# Antibody Fv variants against a DUF402 domain-containing protein from Bacillaceae

Target sequence: MTHQMVGDTVRIKSLKHCGSFHRSWAKTEVVHHTAEEFIGVNEKTLVTEADGTQWITQQAAVCFFWPDRWYNVIALEGENDWAFYCNIASPYVQKDGNQFVYIDYDIDYFVDQNGFGHLLDMDEFRLNSSEKGYPAYVMNAVENALLEIQRRHHEKEGVFAPGVVSAWLGLYRQFHS

Starting Fv, numbered sequentially along each chain: VH: QVQLVQSGAEVKKPGSSVKVSCKASGGLLINFRFSWVRQAPGQGLEWMGWISPLFGRTNYAQKFQGRVIITADESSNTAYMELNSLKSEDTAVYYCAKFIFGFVIKKGGLTFNYEDIWGQGTMVTVSS VL: DIVLTQTPLSLPVSLGDQASISCRSSQSVQSSYGINYLHWYLQKPGQSPKLLIYKASNRYSGVPDRFSGSGSGTDFTLKISRVEAEDLGVYFCSQDVNLETYTFGAGTKLELK

Backbone model:
């Protein structure tokens, strides 16, 4: 794995279990990249959906990826506080130097601006796991990821700790002042 | 509020099997990890295993490996615990439980009131 | 498997006494991020167990403030500042730190002298 330098940009692409394209983000700027974690920021970036529909993001997003966790976290700044989209997904792999690829496993754990957690798209996961035949190692990893992200959220640990996401966004904005 | 209601008391002979049911109401069974815990008369609590129905996962305490089978039926919203090759030492009250930090998923996107929920218990008596 | 050892196994008291119950684990029940996943239950005769304290020191809903929990890692204590008749029964510690196996202590019977 080749670490990206601060200020570099990466492309992020998600697939479904079958290998079909799910979604992509054209440009995410590196704020931190080590063997243990990737932190990037994107704003006003092109998103391409599975059906080819494209749109431009309106909010700054702080993105957190880990090479050994079955989730990634997209923090979005809201009016009152941060909202967190925790995608249950395979760990990312790095391709062609500056492209990150992961497999989306349907479920999101969403933490709203008031700190309440919600499970999204559980019905899709139930359908896909049955019809597409997710293997045991996927089912194990998805459950473990959901348990871990919920515990970290409840304990206000890591990305959920007060001030952590704001500090990363602030560092990014210092580069662009 | 989620409630767990268990099947009635059973009297069994040594060497037979028992299957205890645990029906969930106020929530869908597939959304929970359920444990089975037993208590012999005058003794402590003994965790037997859990099932995560949505994920198709079970885990059993080492003591019960090979004798216990935990299953769930989504259509009846019921979990089951089967204990084989019964001995007199298996005489106990058997509980199903959802512990405070298990999954609880609610329709409409609300995820959790983290509740600790136990069934009423099922007495299983093994005697010749 | 993580073994939980409770002491004492029987604790005779008079009403109004302070009571203290110990739970020691064979391995740490503290997560990598510092949270102790050690819990306390009370079981009264003929009833299912009821949660009292979760994550070492947090009182569950409806639990009186005369109950307190403390400890970290492998050594934990439940205290009752002034025992009332409704507190009599058997106390169990439990753990779920790794979410793969759950265990209970053997129990401590709180009973009148």
């Amino acid at each position: 794995m080749t670490h990206q330098m601060v200020g570099d940009t990466v492309r992020i692409k998600s697939l479904k279990h079958c290998g079909s394209f799910h979604r992509s983000w054209a440009k995410t700027e590196v704020v931190h990249h080590t063997a243990e974690e990737f932190i990037g920021v994107n704003e006003k970036t092109l998103v391409t959906e599975a059906d080819g529909t494209q749109w431009i993001t309106q909010q700054a997003a702080v993105c957190f990826f880990w090479p050994d966790r079955w989730y990634n976290v997209i923090a979005l700044e809201g009016e009152n506080d941060w909202a967190f989209y925790c995608n249950i997904a395979s760990p990312y792999v790095q391709k062609d130097g500056n492209q990150f690829v992961y497999i989306d496993y349907d479920i999101d754990y969403f933490v709203d601006q008031n700190g309440f957690g919600h499970l999204l798209d559980m019905d899709e996961f139930r359908l896909n796991s049955s019809e597409k035949g997710y293997p045991a190692y996927v089912m194990n990893a998805v459950e473990n990821a959901l348990l871990e992200i919920q515990r970290r959220h409840h304990e206000k640990e890591g990305v959920f700790a007060p001030g952590v996401v704001s500090a990363w966004l602030g560092l990014y904005r210092q580069f662009h002042s | 509020q989620v409630q767990l209601v268990q099947s009635g008391a059973e009297v069994k002979k040594p060497g037979s099997s028992v299957k205890v049911s645990c029906k969930a109401s106020g929530g869908l069974l597939i959304n929970f990890r359920f444990s089975w815990v037993r208590q012999a008369p005058g003794q402590g609590l003994e965790w037997m295993g859990w099932i995560s129905p949505l994920f198709g996962r079970t885990n059993y305490a080492q003591k019960f490996q090979g004798r216990v089978i935990i299953t769930a039926d989504e259509s009846s919203n019921t979990a089951y615990m089967e204990l084989n090759s019964l001995k007199s030492e298996d005489t106990a009250v058997y509980y199903c439980a959802k512990f405070i930090f298990g999954f609880v998923i609610k329709k409409g996107g609300l995820t959790f009131n983290y509740e600790d929920i136990w069934g009423q218990g099922t007495m299983v008596t093994v005697s010749s | 498997d993580i073994v939980l050892t409770q002491t004492p196994l029987s604790l005779p008291v008079s009403l109004g006494d302070q009571a203290s119950i110990s739970c020691r684990s064979s391995q740490s029940v503290q997560s990598s991020y510092g949270i102790n996943y050690l819990h306390w239950y009370l079981q009264k005769p003929g009833q299912s167990p009821k949660l009292l304290i979760y994550k070492a020191s947090n009182r569950y809903s409806g639990v009186p403030d005369r109950f307190s929990g403390s400890g970290s890692g492998t050594d934990f204590t439940l205290k009752i500042s002034r025992v009332e008749a409704e507190d009599l029964g058997v106390y169990f510690c439990s753990q779920d730190v790794n979410l793969e196996t759950y265990t209970f202590g053997a129990g401590t019977k709180l009973e009148l002298k």

All structures and effects on binding described here were computed from models of the complex, not measured.

## Heavy F103→L and K106→D

Both edits lay in CDR-H3, where heavy F103 rested against target E143, L146, L147 and Q150, and heavy K106 made no lasting contact. The mutant came out ahead in the prediction and became the parent sequence. Heavy L103 kept to target L146 and L147, heavy D106 grazed target G117 and H118, and heavy F112 gained target H154. A compact aliphatic side chain may suit this leucine patch, although either edit could have supplied the gain.

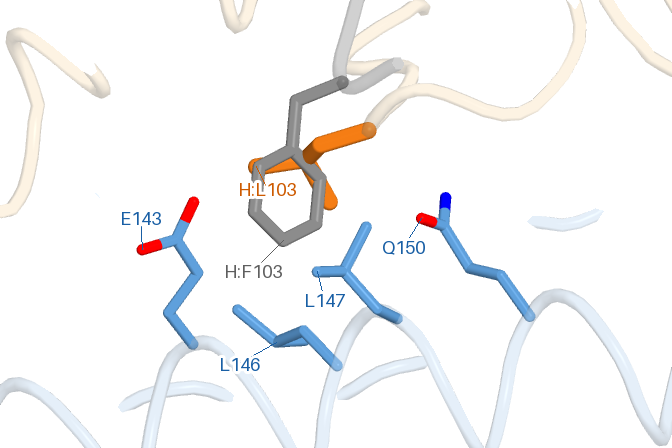
Heavy F103→L beside target E143, L146, L147 and Q150, with the old side chain gray, the new one orange and target residues blue. These views use one predicted model apiece and draw its polar contacts as dashes; a bond that most other predictions lack is treated as absent in the text.

## Heavy L103→Q and light D96→S

Heavy L103 covered the target's leucine patch, while light D96 in CDR-L3 held target R151 through a salt bridge and a backbone hydrogen bond. The mutant was expected to be a much weaker binder. It could not be placed reliably on the target. Setting a polar amide against leucines and removing the arginine's counter-charge were both plausible causes.

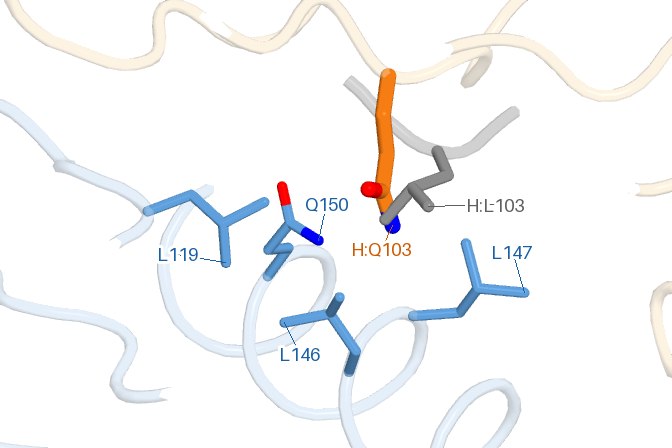
Heavy L103→Q with target L119, L146, L147 and Q150.

## Heavy F101→Y and F112→W

In CDR-H3, heavy F101 brushed target L147 and R151, and heavy F112 lay against target H154. The prediction put this mutant far behind. Heavy Y101 leaned on target R151 and heavy W112 reached both target Q150 and H154, so the contacts did not explain the loss.

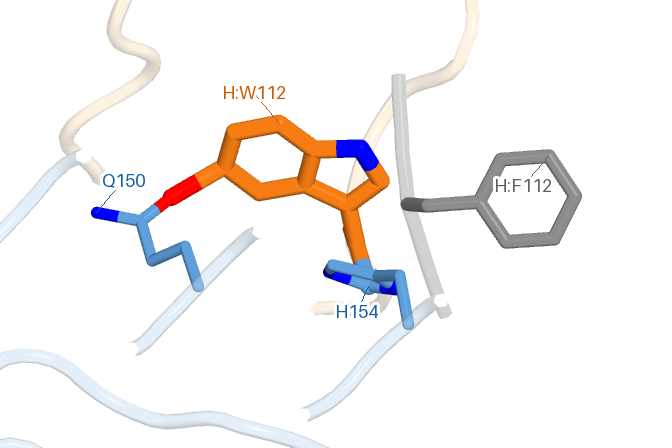
Heavy F112→W with target Q150 and H154.

## Heavy F55→V and light D96→S

Heavy F55 in CDR-H2 nestled among the helical target residues F125, V142, E143 and L146, and light D96 paired with target R151. A much weaker binder was predicted, with no dependable binding position. Valine was probably too short to fill the largely hydrophobic site, but the loss of the aspartate's charge may have mattered as much.

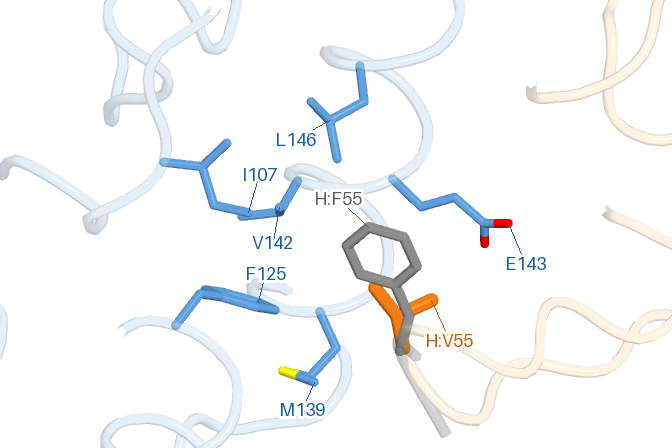
Heavy F55→V with target F125, M139, V142, E143 and L146.

## Heavy W50→E and D106→E

Heavy W50 in CDR-H2 only skimmed target E143, as heavy D106 did target G117 and H118. This mutant fell far behind in the prediction, and its placement was uncertain. A glutamate at heavy 50 might have repelled target E143 or deprived the antibody's loops of the tryptophan's support. The effect of the longer acid at heavy 106 could not be separated.

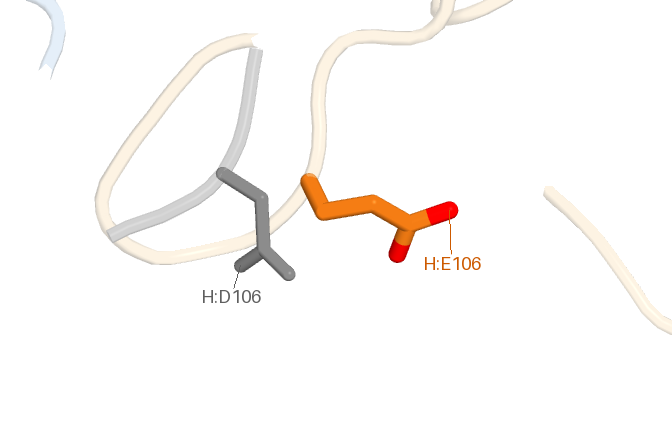
Heavy D106→E, with no target residue near enough to be drawn.

## Heavy R57→D and light I35→H

Heavy R57 in CDR-H2 lay along target N140 and E143, with a hydrogen bond to the first and a salt bridge to the second. Light I35 in CDR-L1 touched target E155. The mutant was expected to bind far more weakly, and no trustworthy complex emerged. Reversing the charge beside target E143 was the likelier cause, though the histidine may have contributed.

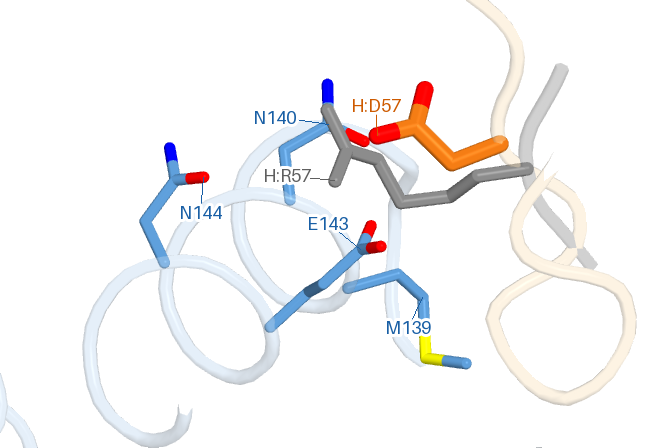
Heavy R57→D with target M139, N140, E143 and N144.

## Heavy F112→H and light E100→S

Heavy F112 met target H154, and light E100 in CDR-L3 formed a hydrogen bond with target N144. The mutant came out about level in the prediction, and the parent sequence was retained. Neither new residue kept a steady contact, which suggested that both original interactions were dispensable.

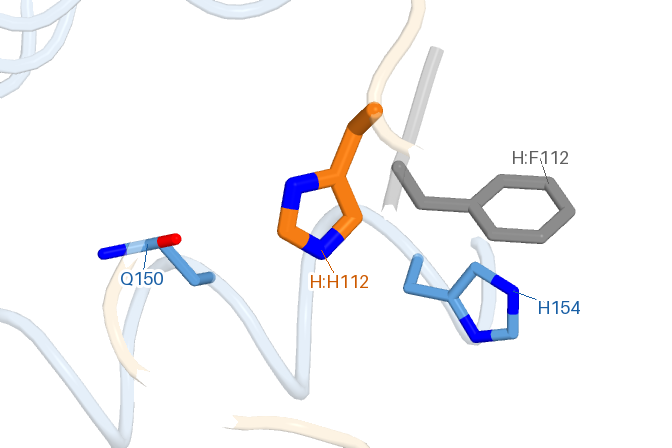
Heavy F112→H with target Q150 and H154.

## Light Y37→F and K55→T

Light Y37 in CDR-L1 bordered target R151, while light K55 in CDR-L2 lay against target E155 and formed a salt bridge with it. The mutant was expected to be a weaker binder. Both replacements still touched the same partners, but the salt bridge disappeared, as did the backbone hydrogen bond from light V97 to target R151. These polar losses apparently outweighed new contacts of heavy F101 with target R151 and light Y33 with target E148.

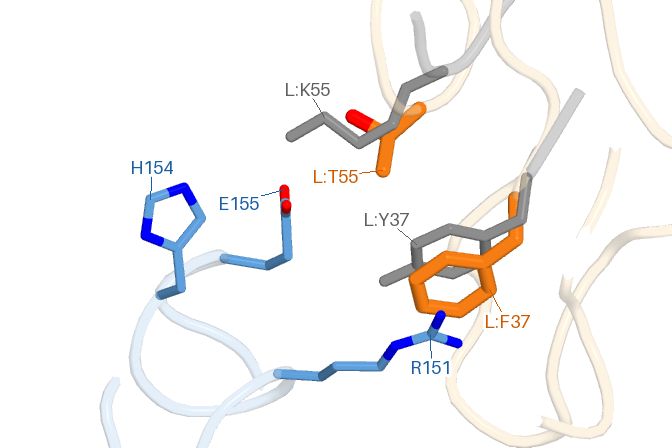
Light K55→T and Y37→F with target R151, H154 and E155.

## Heavy F55→L and R57→I

These CDR-H2 edits replaced the ring lodged among target F125, V142, E143 and L146 and the arginine bonded to target N140 and E143. The prediction left the mutant far behind, without a credible position on the target. Both replacements were hydrophobic, but leucine lacked the ring's broad face and isoleucine could form neither of the arginine's polar bonds. Either shortcoming might have been responsible.

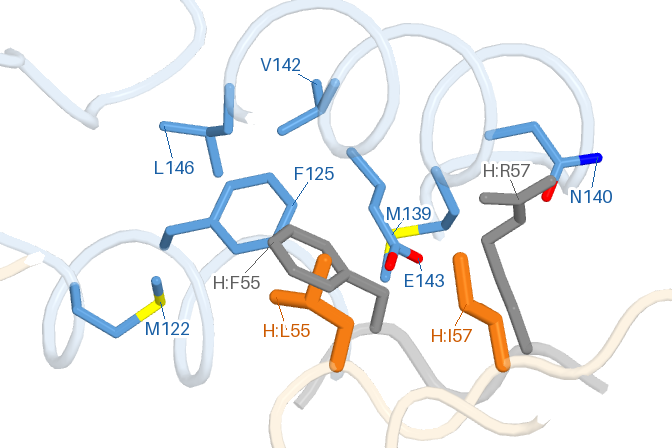
Heavy F55→L and R57→I with target F125, N140, V142, E143 and L146.

## Heavy R57→K and L110→K

Heavy R57 engaged target N140 and E143, whereas heavy L110 in CDR-H3 made only glancing contact with target F116. The mutant was expected to be a far weaker binder. Yet heavy K57 preserved the arginine's interactions, heavy K110 grazed target H118, and heavy I30 and L54 gained target R126 and F125, respectively. The contacts left the result unexplained, and keeping a positive charge at heavy 57 was not enough in this pairing.

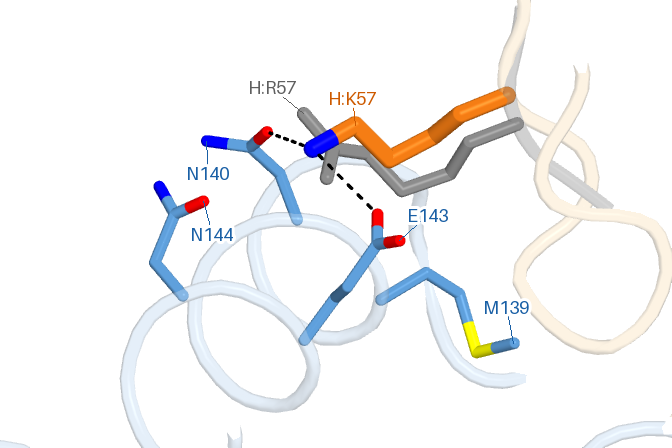
Heavy R57→K with target M139, N140, E143 and N144.

## Heavy F55→Y and light D96→Y

Heavy F55 occupied the site between target F125 and L146, and light D96 balanced the charge of target R151. The double tyrosine mutant finished far behind in the prediction and could not be positioned with confidence. The added hydroxyl at heavy 55 may have fitted poorly in nonpolar surroundings, while light 96 exchanged a small acid for a bulky neutral ring.

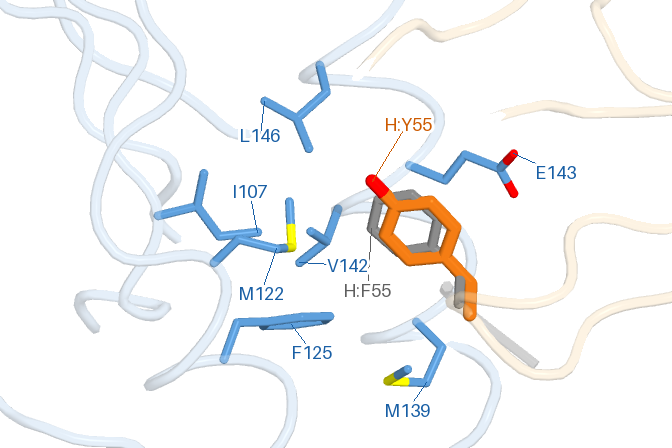
Heavy F55→Y with target M122, F125, M139, V142, E143 and L146.

## Light Y37→F and L99→I

Light Y37 flanked target R151, and light L99 in CDR-L3 spanned target L147 and R151. Much weaker binding was predicted for the mutant. Light F37 stayed against the arginine, but light I99 contacted target N144 and L147, leaving R151. As in the earlier Y37→F mutant, light V97 lost its backbone hydrogen bond to target R151. The tyrosine hydroxyl may therefore have helped to organize this site, and isoleucine's different branching may have loosened it further.

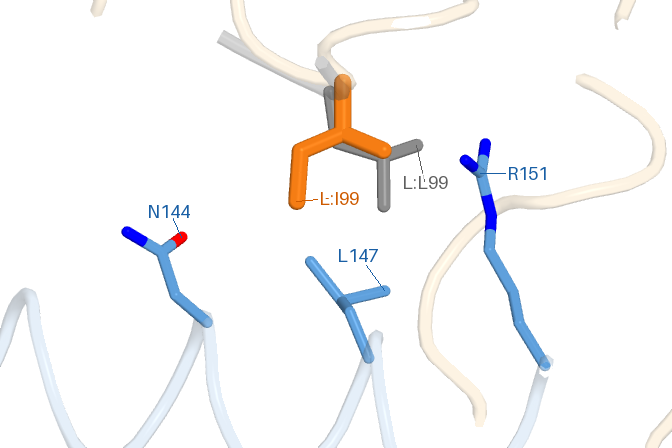
Light L99→I with target N144, L147 and R151.

## Heavy L54→F and K107→V

Heavy L54 in CDR-H2 rested on target M122 and R126, and heavy K107 in CDR-H3 had no persistent partner. The mutant was expected to be a stronger binder and became the new parent sequence. Heavy F54 kept both contacts and added target F125, while heavy V107 lightly touched target M122. The larger ring probably covered this helical surface more fully, though the valine may have shared in the gain.

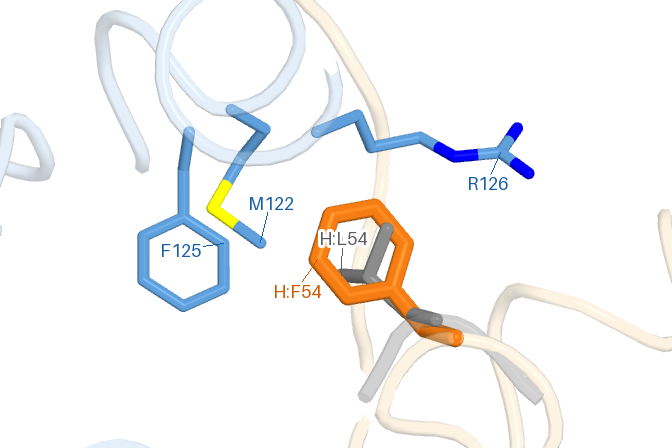
Heavy L54→F with target M122, F125 and R126.

## Heavy G56→R and light S32→E

Heavy G56 in CDR-H2 had no regular contact, and light S32 in CDR-L1 just reached target R152. The mutant came out behind in the prediction. Nevertheless, light E32 formed a salt bridge with target R152, heavy R56 brushed target S129 and M139, and light Y33 gained target G158. The cost was not evident from these contacts, but replacing glycine may have strained the loop carrying heavy F54, F55 and R57.

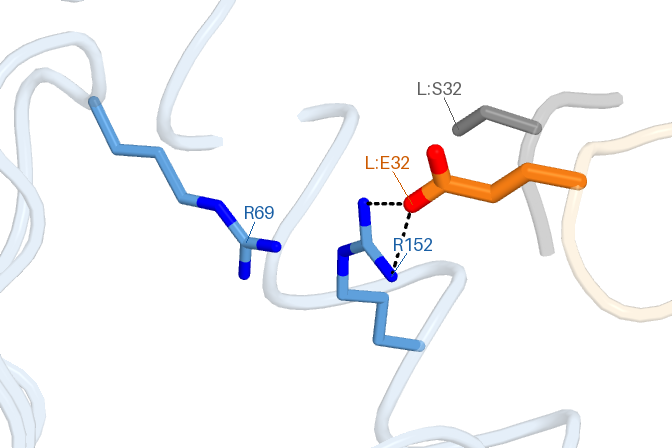
Light S32→E with target R69 and R152.

## Light I35→R and V97→L

Light I35 sat against target E155, and light V97 in CDR-L3 now only grazed target R151. A weaker binder was expected from this pair. Light R35 formed a salt bridge with target E157, light Y37 gained a hydrogen bond to target R151, and light L97 made no lasting contact. However, light D96 lost its salt bridge to target R151 and light L99 lost contact with it, so a new charge pair on a target loop seemed poor compensation for disturbing the arginine site.

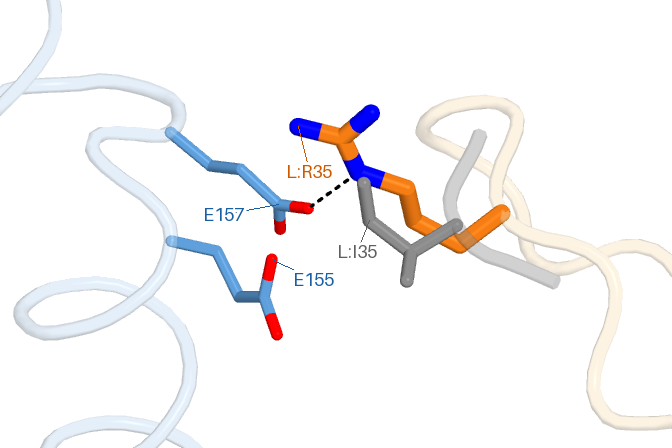
Light I35→R with target E155 and E157.

## Heavy S52→G and F55→L

In CDR-H2, heavy S52 formed a hydrogen bond with target E143, and heavy F55 contacted target F125, M139, V142, E143 and L146. The mutant trailed far behind in the prediction, with no reliable model of the complex. Glycine removed the hydroxyl and leucine removed the ring, probably weakening neighboring polar and hydrophobic interactions together.

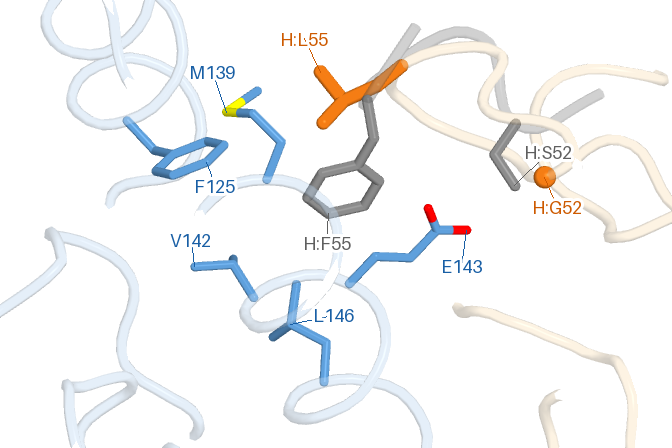
Heavy F55→L and S52→G with target F125, M139, V142, E143 and L146.

## The final design

The best design carried heavy L54→F, F103→L, K106→D and K107→V, with the light chain unchanged. It was expected to be a much stronger binder than the starting Fv, and its interface was modelled with confidence.

Final sequence: VH: QVQLVQSGAEVKKPGSSVKVSCKASGGLLINFRFSWVRQAPGQGLEWMGWISPFFGRTNYAQKFQGRVIITADESSNTAYMELNSLKSEDTAVYYCAKFIFGLVIDVGGLTFNYEDIWGQGTMVTVSS VL: DIVLTQTPLSLPVSLGDQASISCRSSQSVQSSYGINYLHWYLQKPGQSPKLLIYKASNRYSGVPDRFSGSGSGTDFTLKISRVEAEDLGVYFCSQDVNLETYTFGAGTKLELK

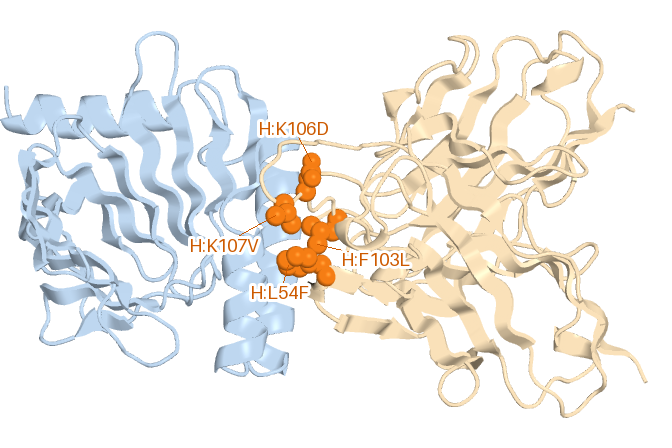
The final complex, with the target pale blue, the binder pale orange and side chains that differ from the start as orange spheres.

## What the predictions favored on this target

The predictions favored hydrophobic cover for the target's helices: phenylalanine at heavy 54 over target M122, F125 and R126, phenylalanine at heavy 55 among target F125, M139, V142 and L146, and leucine at heavy 103 beside target L147. They also favored complementary partners for the target's charges. Heavy R33, S52 and R57 surrounded target E143, light D96, Y37 and L99 held target R151, and light K55 paired with target E155. Heavy F112 and light E100 appeared more tolerant of change.

Every mutant that replaced heavy F55, heavy R57 or light D96 fell far behind, even with similar side chains at the heavy positions, although paired edits left individual contributions uncertain. The predictions also argued against acids near target E143, a polar residue on the leucine patch and removal of the light Y37 hydroxyl. Mutants that added salt bridges to target R152 or E157 came out behind, so the predictions favored preserving the E143 and R151 sites while extending nonpolar contact around target M122 and F125.